# Design review: a minibinder against hemerythrin

Target, bacterial hemerythrin: MALVAWSEKLSVGIRSIDDQHKKLVTLVNQLHDGMIAGKGKEVVGPVLKGLIDYTATHFKFEEDLFARTGYGDAAAHKKEHEDLVRRVKEIQQVYDQKGPSVLTIQVMNFLKDWLTSHILGSDQKYAPHLKSKGVN

Starting design, an 80-residue minibinder: QQEDLFPDSDAFMAAYIKYLISALKEQIEHVRPENQKVFRRRLRRIIRAHRNGEISNREMLRRLNKLNRDLFDTIVREMQ

Backbone model:
């Protein structure tokens, strides 16, 4: 049973963005499945790499949309992205120097916070604006 | 806000608590000895409160997660 099932509550109503957000849900479920199986140390590295790749791609995608469409809260949203990137970098530094044994819970809690605060909060706020500009 | 995204059954929480305690004990080894004493004492107090029935599984997770965040911040600070 997946920890998080994709549902309409997670959707921002924009398919290109929802498809990218589904990748984050996949990472949450991969980490959870590994933890339940007693393999948290083995899966946290691949999940962290997936997060790094995700932030490099997805945040740029959103920020480019904000610039192209004139989203009024783009600066505040970008600051949230910068905070998330900073936290990912801190986690990566610990992983590189201390190994995976210290990180599985840090990464899980970070992913949970990302889903609840950023995707269900801040990302919902831009949806009416982007839809009014014809973004699908 | 969207608490129904994540399972909160007692079975899920108990397994997560067990895993988190094990991970915290390992993490504590990565800070300086004076901080190891502080974090071990905090962990022991949380475990005792839960064992004594003073806090629920949900409250135990909240406290363990705060301990984990503080410990992580200490690890990062000591690496600087």
């Amino acid at each position: 049973m997946a920890l998080v099932a994709w549902s309409e509550k997670l959707s921002v109503g924009i398919r290109s963005i929802d498809d990218q957000h589904k990748k984050l849900v996949t990472l949450v479920n991969q980490l959870h499945d590994g933890m339940i199986a007693g393999k948290g140390k083995e899966v946290v590295g691949p999940v962290l790499k997936g997060l790094i790749d995700y932030t490099a791609t997805h945040f740029k995608f959103e920020e480019d949309l904000f610039a192209r469409t004139g989203y009024g809260d783009a600066a505040a949203h970008k600051k949230e992205h910068e905070d998330l990137v900073r936290r990912v970098k801190e986690i990566q530094q610990v992983y590189d120097q201390k190994g995976p044994s210290v990180l599985t819970i840090q990464v899980m809690n970070f992913l949970k916070d990302w889903l609840t605060s950023h995707i269900l909060g801040s990302d919902q706020k831009y949806a009416p604006h982007l839809k009014s500009k014809g973004v699908n | 806000q969207q608490e129904d995204l994540f399972p909160d059954s007692d079975a899920f929480m108990a397994a997560y608590i067990k895993y988190l305690i094990s991970a915290l004990k390992e993490q504590i080894e990565h800070v300086r000895p004076e901080n190891q004493k502080v974090f071990r004492r905090r962990l022991r107090r949380i475990i005792r409160a839960h064992r004594n029935g003073e806090i629920s599984n949900r409250e135990m997770l909240r406290r363990l997660n705060k301990l984990n965040r503080d410990l992580f911040d200490t690890i990062v600070r000591e690496m600087q």

The site is mostly helical, and three parts of the binder meet it. The N-terminal loop lies on a largely nonpolar patch around target L3, V4, L10 and L115. Helix 1 runs past target H32 and M35 toward I105 and V102, while helix 3 covers target E90, V94, L103 and Q106. All structures and changes in binding described here come from computation rather than experiment. Each round is compared with the working design, the best so far, and its swaps carry forward only if it ranks better.

## The target-facing sides of helices 1 and 3

Round 1 tries F72R in helix 3, where the phenylalanine rests against target E90, I91, V94, L103 and Q106. The variant ranks worse than the start. It has no reliable modelled pose, so its contacts cannot be read, but a charged, flexible arginine is probably a poor fit for this partly hydrophobic surface, even with target E90 nearby.

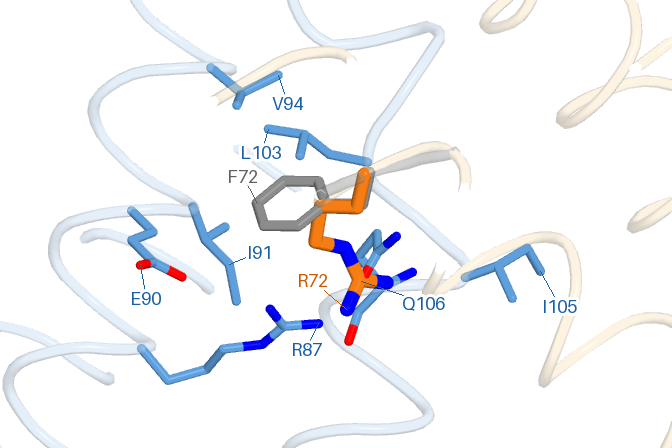
F72R, laid onto the earlier design's pose near target E90, V94 and L103, with the old side chain gray, the new one orange and target residues blue. The close-ups each come from a single predicted structure, whose polar contacts are dashed; some don't hold up in repeat predictions, and the text doesn't count them.

Round 2 makes Q27E in helix 1, at a glutamine touching target V102. Predicted binding is essentially unchanged. Glutamate keeps that contact, which suggests that a side chain of similar shape serves here with or without a charge.

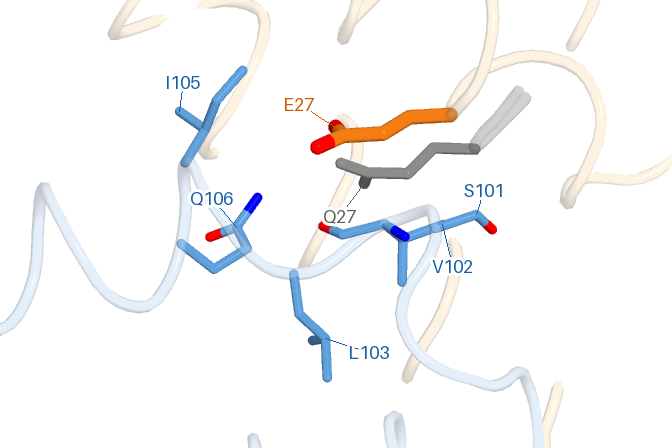
Q27E beside target S101, V102 and I105.

Round 3 pairs E26Y with N68D. Binder E26 forms a salt bridge with target K41, and N68 lies against target I105. The pair underperforms in silico, and the binder can no longer be placed with confidence. A bulky ring at 26 or a carboxylate beside the target's isoleucine could be responsible, but the effects are not separated.

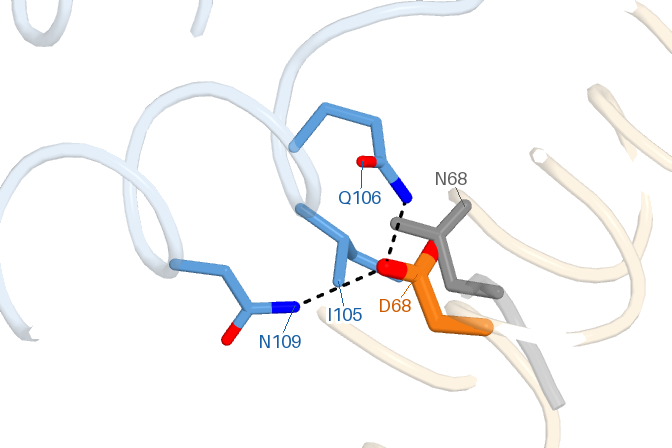
N68D near target I105, Q106 and N109.

In round 4, Y16M replaces a helix 1 tyrosine that touches target M35 and hydrogen-bonds to N109. The design ranks about the same. Methionine only grazes target H32, M35 and I36, while binder L5 and I75 lose contact with target L120 and K98, respectively. The tyrosine's ring and hydrogen bond therefore seem to add little net benefit.

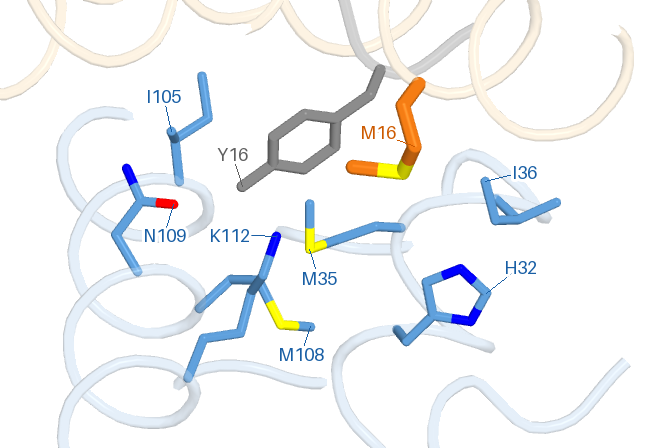
Y16M among target H32, M35, I36 and N109.

Round 5 applies E26T alone, replacing the salt-bridge partner of target K41. The modelled interaction holds level. Threonine makes no lasting contact with the target, and binder I75 again leaves target K98. Exposed salt bridges often gain little over hydration of the separate charges, and losing this one is unlikely to explain round 3 by itself.

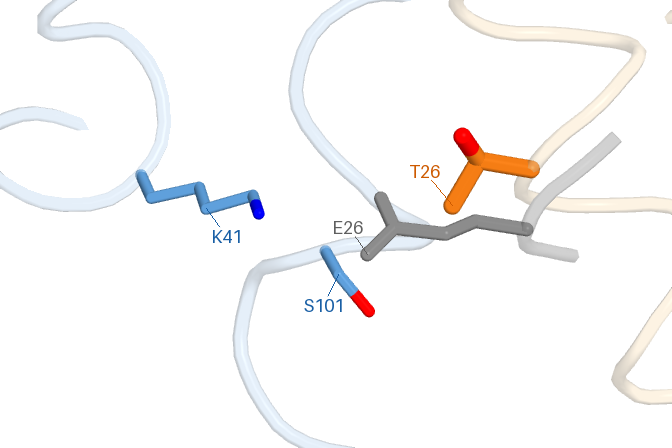
E26T near target K41 and S101.

## The N-terminal loop and the adjoining helix

Round 6 combines Q2W, at a loop residue with no regular target partner, and Y19S, at a helix 1 tyrosine that touches target M35, T104 and I105 and hydrogen-bonds to T104. The ranking hardly moves. The tryptophan reaches target L3, M108, K112, L115 and T116, while the serine retains only M35. Among other shifts, binder D4 loses its salt bridge to target K9, and F6 loses target V4 and K112. New burial may be offsetting these losses, though neither swap is tested alone.

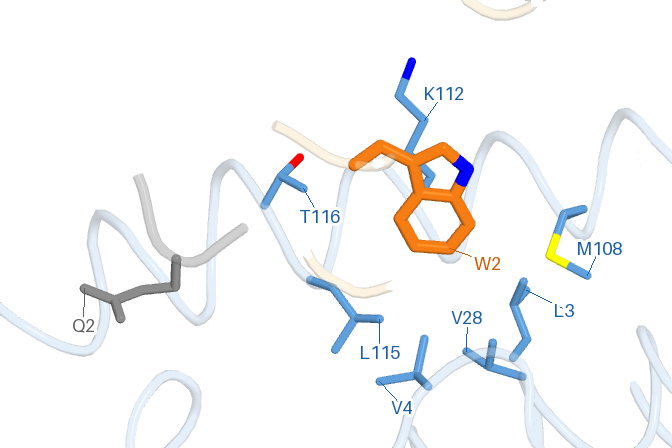
Q2W near target L3, M108, K112 and L115, with the old binder laid onto the new pose.

Round 7 tries F12L in helix 1, where the ring leans on target H32. There is no appreciable change in predicted binding, so the start remains the working design. Leucine just brushes target L3 and H32, suggesting that close aromatic contact here is dispensable.

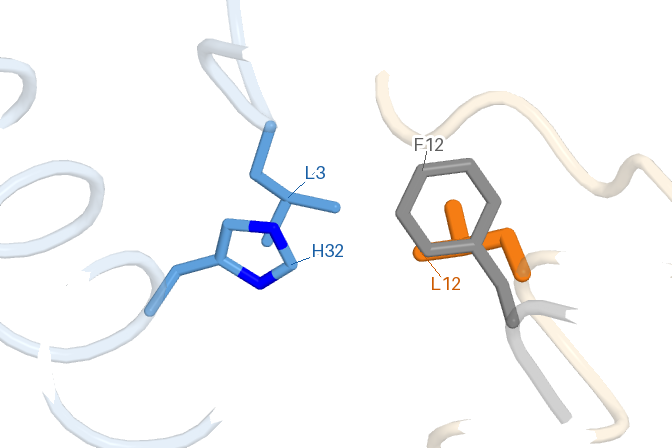
F12L beside target L3 and H32.

## Aromatic contacts across the interface

Round 8 makes F72Y, adding a hydroxyl to the ring that meets target E90, I91, V94, L103 and Q106. The modelled interaction gets stronger, and Y72 enters the working design. The tyrosine itself touches only target V94 and Q106, but helix 1 shifts its contacts: binder Y19, L24 and E26 gain packing against target I36, I105 and K41, respectively. Binder Y16 loses target M35, and Y19 loses its hydrogen bond to target T104. The hydroxyl may suit the polar rim of the patch, although these contacts offer no single explanation.

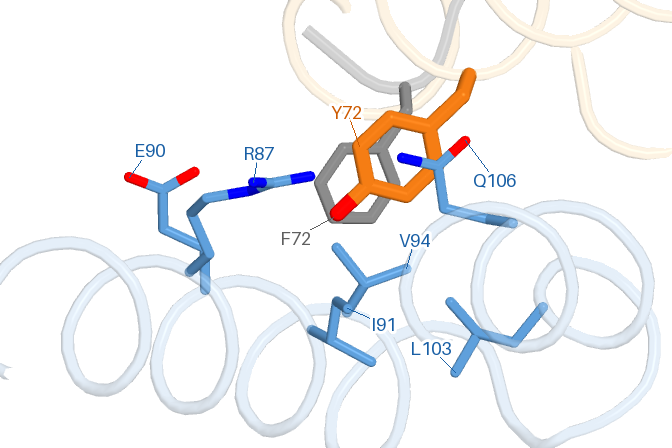
F72Y among target E90, V94, L103 and Q106.

In round 9, F6M replaces the loop phenylalanine nestled among target L3, V4, K112, L115 and T116. The swap is predicted to impair binding. Methionine holds only target K112, while binder Y19 trades target I36 for its earlier hydrogen bond to T104. A broad, rigid ring probably fills this patch in a way that a slender chain cannot.

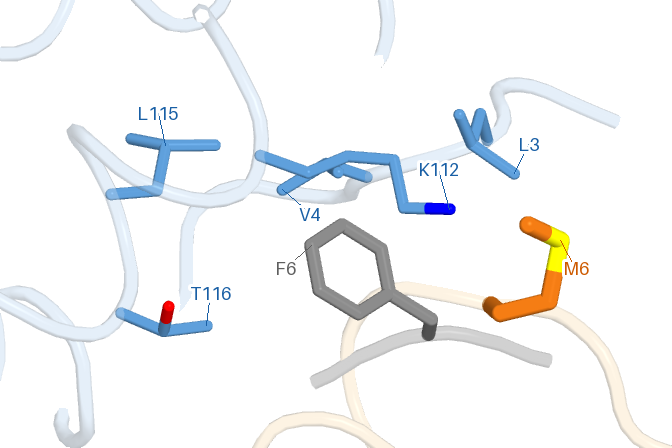
F6M near target L3, V4, K112, L115 and T116.

Round 10 joins E26Q to Y72H. Binder E26 touches target S101 and forms the salt bridge with K41, while Y72 touches target V94 and Q106. This variant ranks far worse and yields no dependable pose. Since E26T was tolerated earlier, suspicion falls on the smaller, more polar ring at 72, but the paired test cannot establish that.

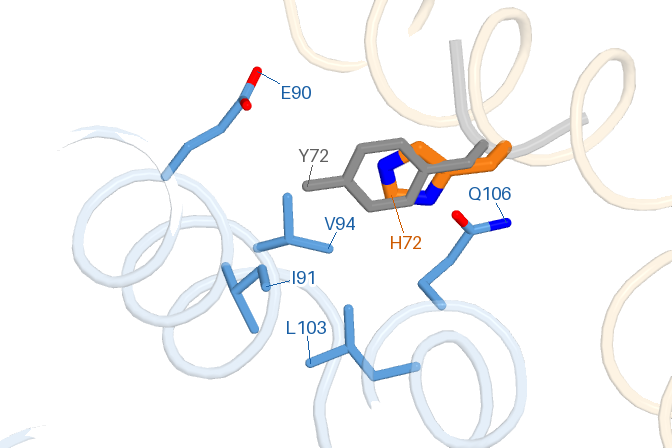
Y72H near target E90, V94, L103 and Q106.

Round 11 removes a hydroxyl with Y19F. In the working design, this tyrosine lies against target M35 and I36 and hydrogen-bonds to the I36 backbone. The modelled interaction gets weaker. Phenylalanine still finds target M35, T104 and I105, and binder Y16 regains M35, so the missing hydrogen bond is a likelier cause than a shortage of packing.

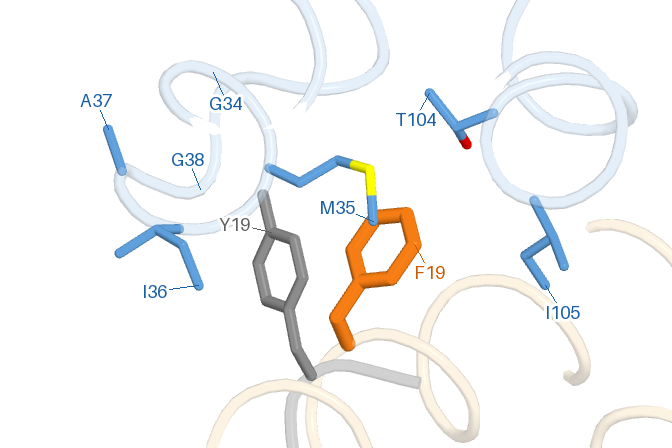
Y19F among target M35, I36, T104 and I105.

Round 12 makes F6H and Q27S. Binder F6 occupies the patch around target L3, V4 and L115. Binder Q27 now touches target V102 and I105, with hydrogen bonds to T104 and the V102 backbone. The pair ranks worse. Histidine has no sustained target contact, and neighbouring binder L5 loses target L10, whereas serine keeps target V102 and hydrogen-bonds to the S101 backbone. Loosening of the loop would fit round 9, though the serine may also contribute.

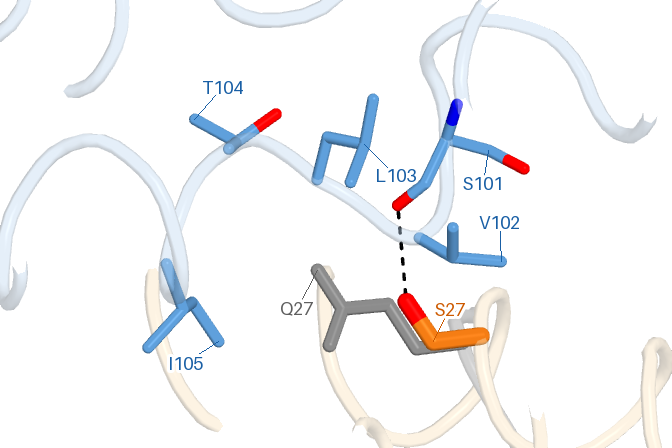
Q27S beside target S101, V102 and T104.

## In and behind the helical face

Round 13 introduces L61H at a helix 3 position that does not steadily touch the target. It outperforms the working design in silico and is kept. The histidine has no regular target partner either. Elsewhere, binder Y16 recovers target M35, Y72 gains target L103, and Y19 exchanges target I36 for the T104 hydrogen bond. An indirect effect on how the helices sit is possible, but no direct contact explains the gain.

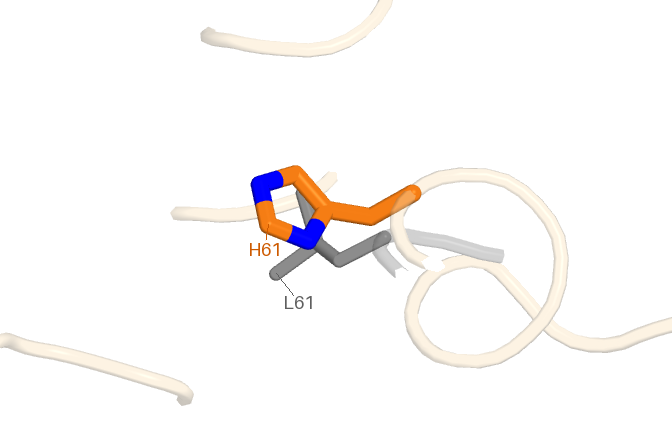
L61H, with no target residue close enough to be drawn.

Round 14 combines L20Q and Q27M in helix 1. Binder L20 touches target I105, while Q27 touches target V102 and at this stage hydrogen-bonds to the S101 backbone. Together the swaps are predicted to improve binding, and both carry forward. Q20 keeps target I105, M27 keeps target V102 without the hydrogen bond, and binder Y19 adds packing against target T104. Methionine may be a better neighbour for the nonpolar valine, but neither swap can be credited separately.

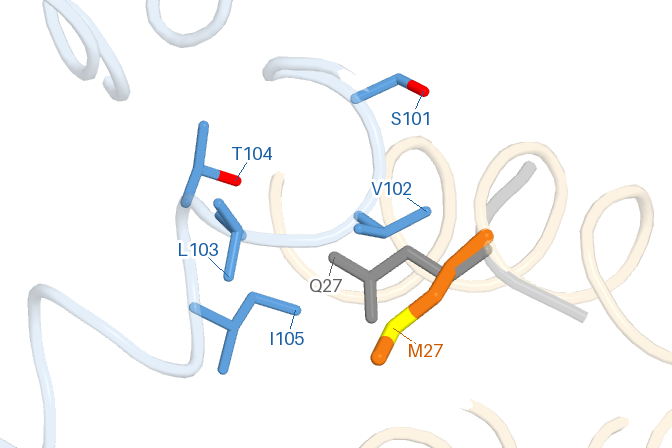
Q27M beside target S101, V102 and I105.

Round 15 restores the original ring with Y72F. By now the tyrosine sits against target E90, V94, L103 and Q106 and hydrogen-bonds to E90. The modelled interaction becomes much weaker. Phenylalanine keeps target V94, L103 and Q106, but both it and binder V76 lose contact with E90. Only the hydroxyl has changed, so its bond to the carboxylate probably helps seat helix 3 in this design.

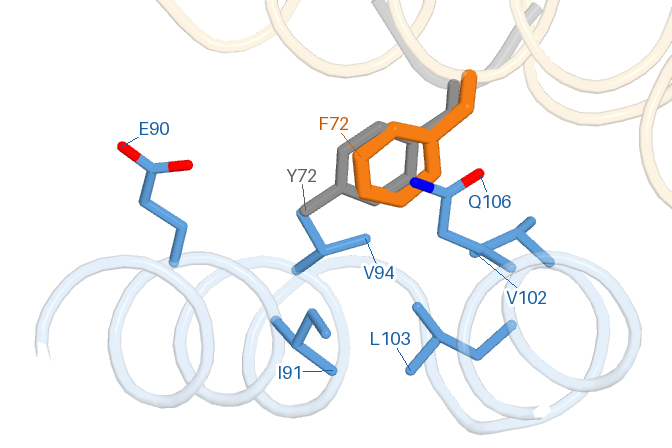
Y72F among target E90, V94, L103 and Q106.

Round 16 pairs F12M with Y19E. Binder F12 touches target L3 and H32, and Y19 rests on target M35 and T104, hydrogen-bonding to the latter. The variant underperforms in silico. Methionine preserves the contacts at 12, but glutamate retains only target M35, and binder L24 and E26 lose their packing against target I105 and K41. Given the earlier tolerance of F12L, exchanging the ring at 19 for a charge is the more plausible cause, though it is not isolated.

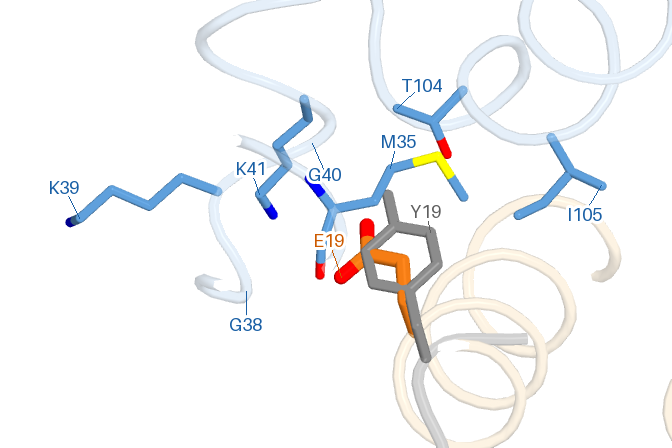
Y19E near target M35, K41, T104 and I105.

Round 17 makes Y19F and Y72F, removing the hydroxyls that bond to target T104 and E90, respectively. The design ranks far worse. F19 lies against target M35, T104 and I105, and F72 against target E90, V94, L103 and Q106. Both rings remain well surrounded, which suggests, in line with rounds 11 and 15, that packing cannot replace their hydrogen bonds.

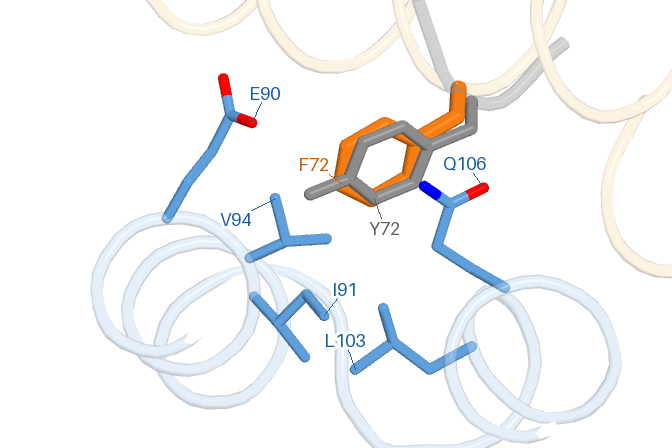
Y72F near target E90, I91, V94, L103 and Q106.

## The interface as a whole

The best design is the one from round 14, carrying L20Q, Q27M, L61H and F72Y. It ranks far better than the start, and its interface is predicted with confidence.

Final design: QQEDLFPDSDAFMAAYIKYQISALKEMIEHVRPENQKVFRRRLRRIIRAHRNGEISNREMHRRLNKLNRDLYDTIVREMQ

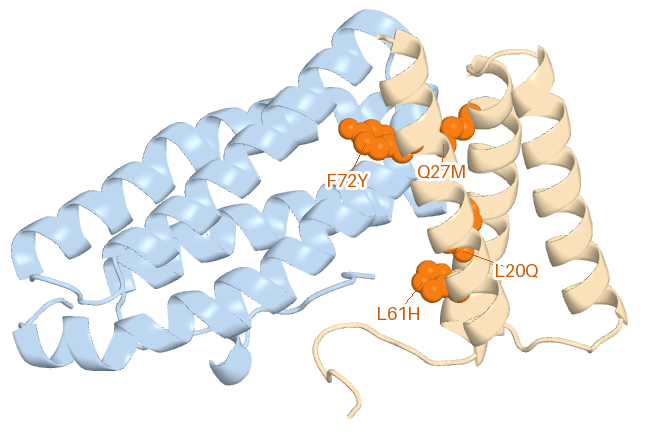
The final complex, with the target pale blue, the binder pale orange and the side chains that differ from the start as orange spheres.

The predictions favor an aromatic anchor in each contacting segment of the binder. In the loop, position 6 prefers phenylalanine, spread across the patch formed by target L3, V4, K112, L115 and T116. In helix 1, position 19 prefers tyrosine, with its ring on target M35 and its hydroxyl bonded to T104. In helix 3, position 72 shows the sharpest preference, for a tyrosine that covers target V94 and L103 while bonding to E90.

Around these anchors, the predictions favor binder Q20 and M27 as a pair, against target I105 and V102, and histidine at 61 for reasons that remain unclear. Binder positions 12, 16 and 26 look more forgiving, since leucine, methionine and threonine, respectively, are tolerated in the starting design. The swaps to avoid are methionine at 6, arginine at 72 and removal of the hydroxyl at 19 or 72. Histidine at 6 or 72, glutamate at 19 and aspartate at 68 are also suspect, though each was seen only alongside another swap.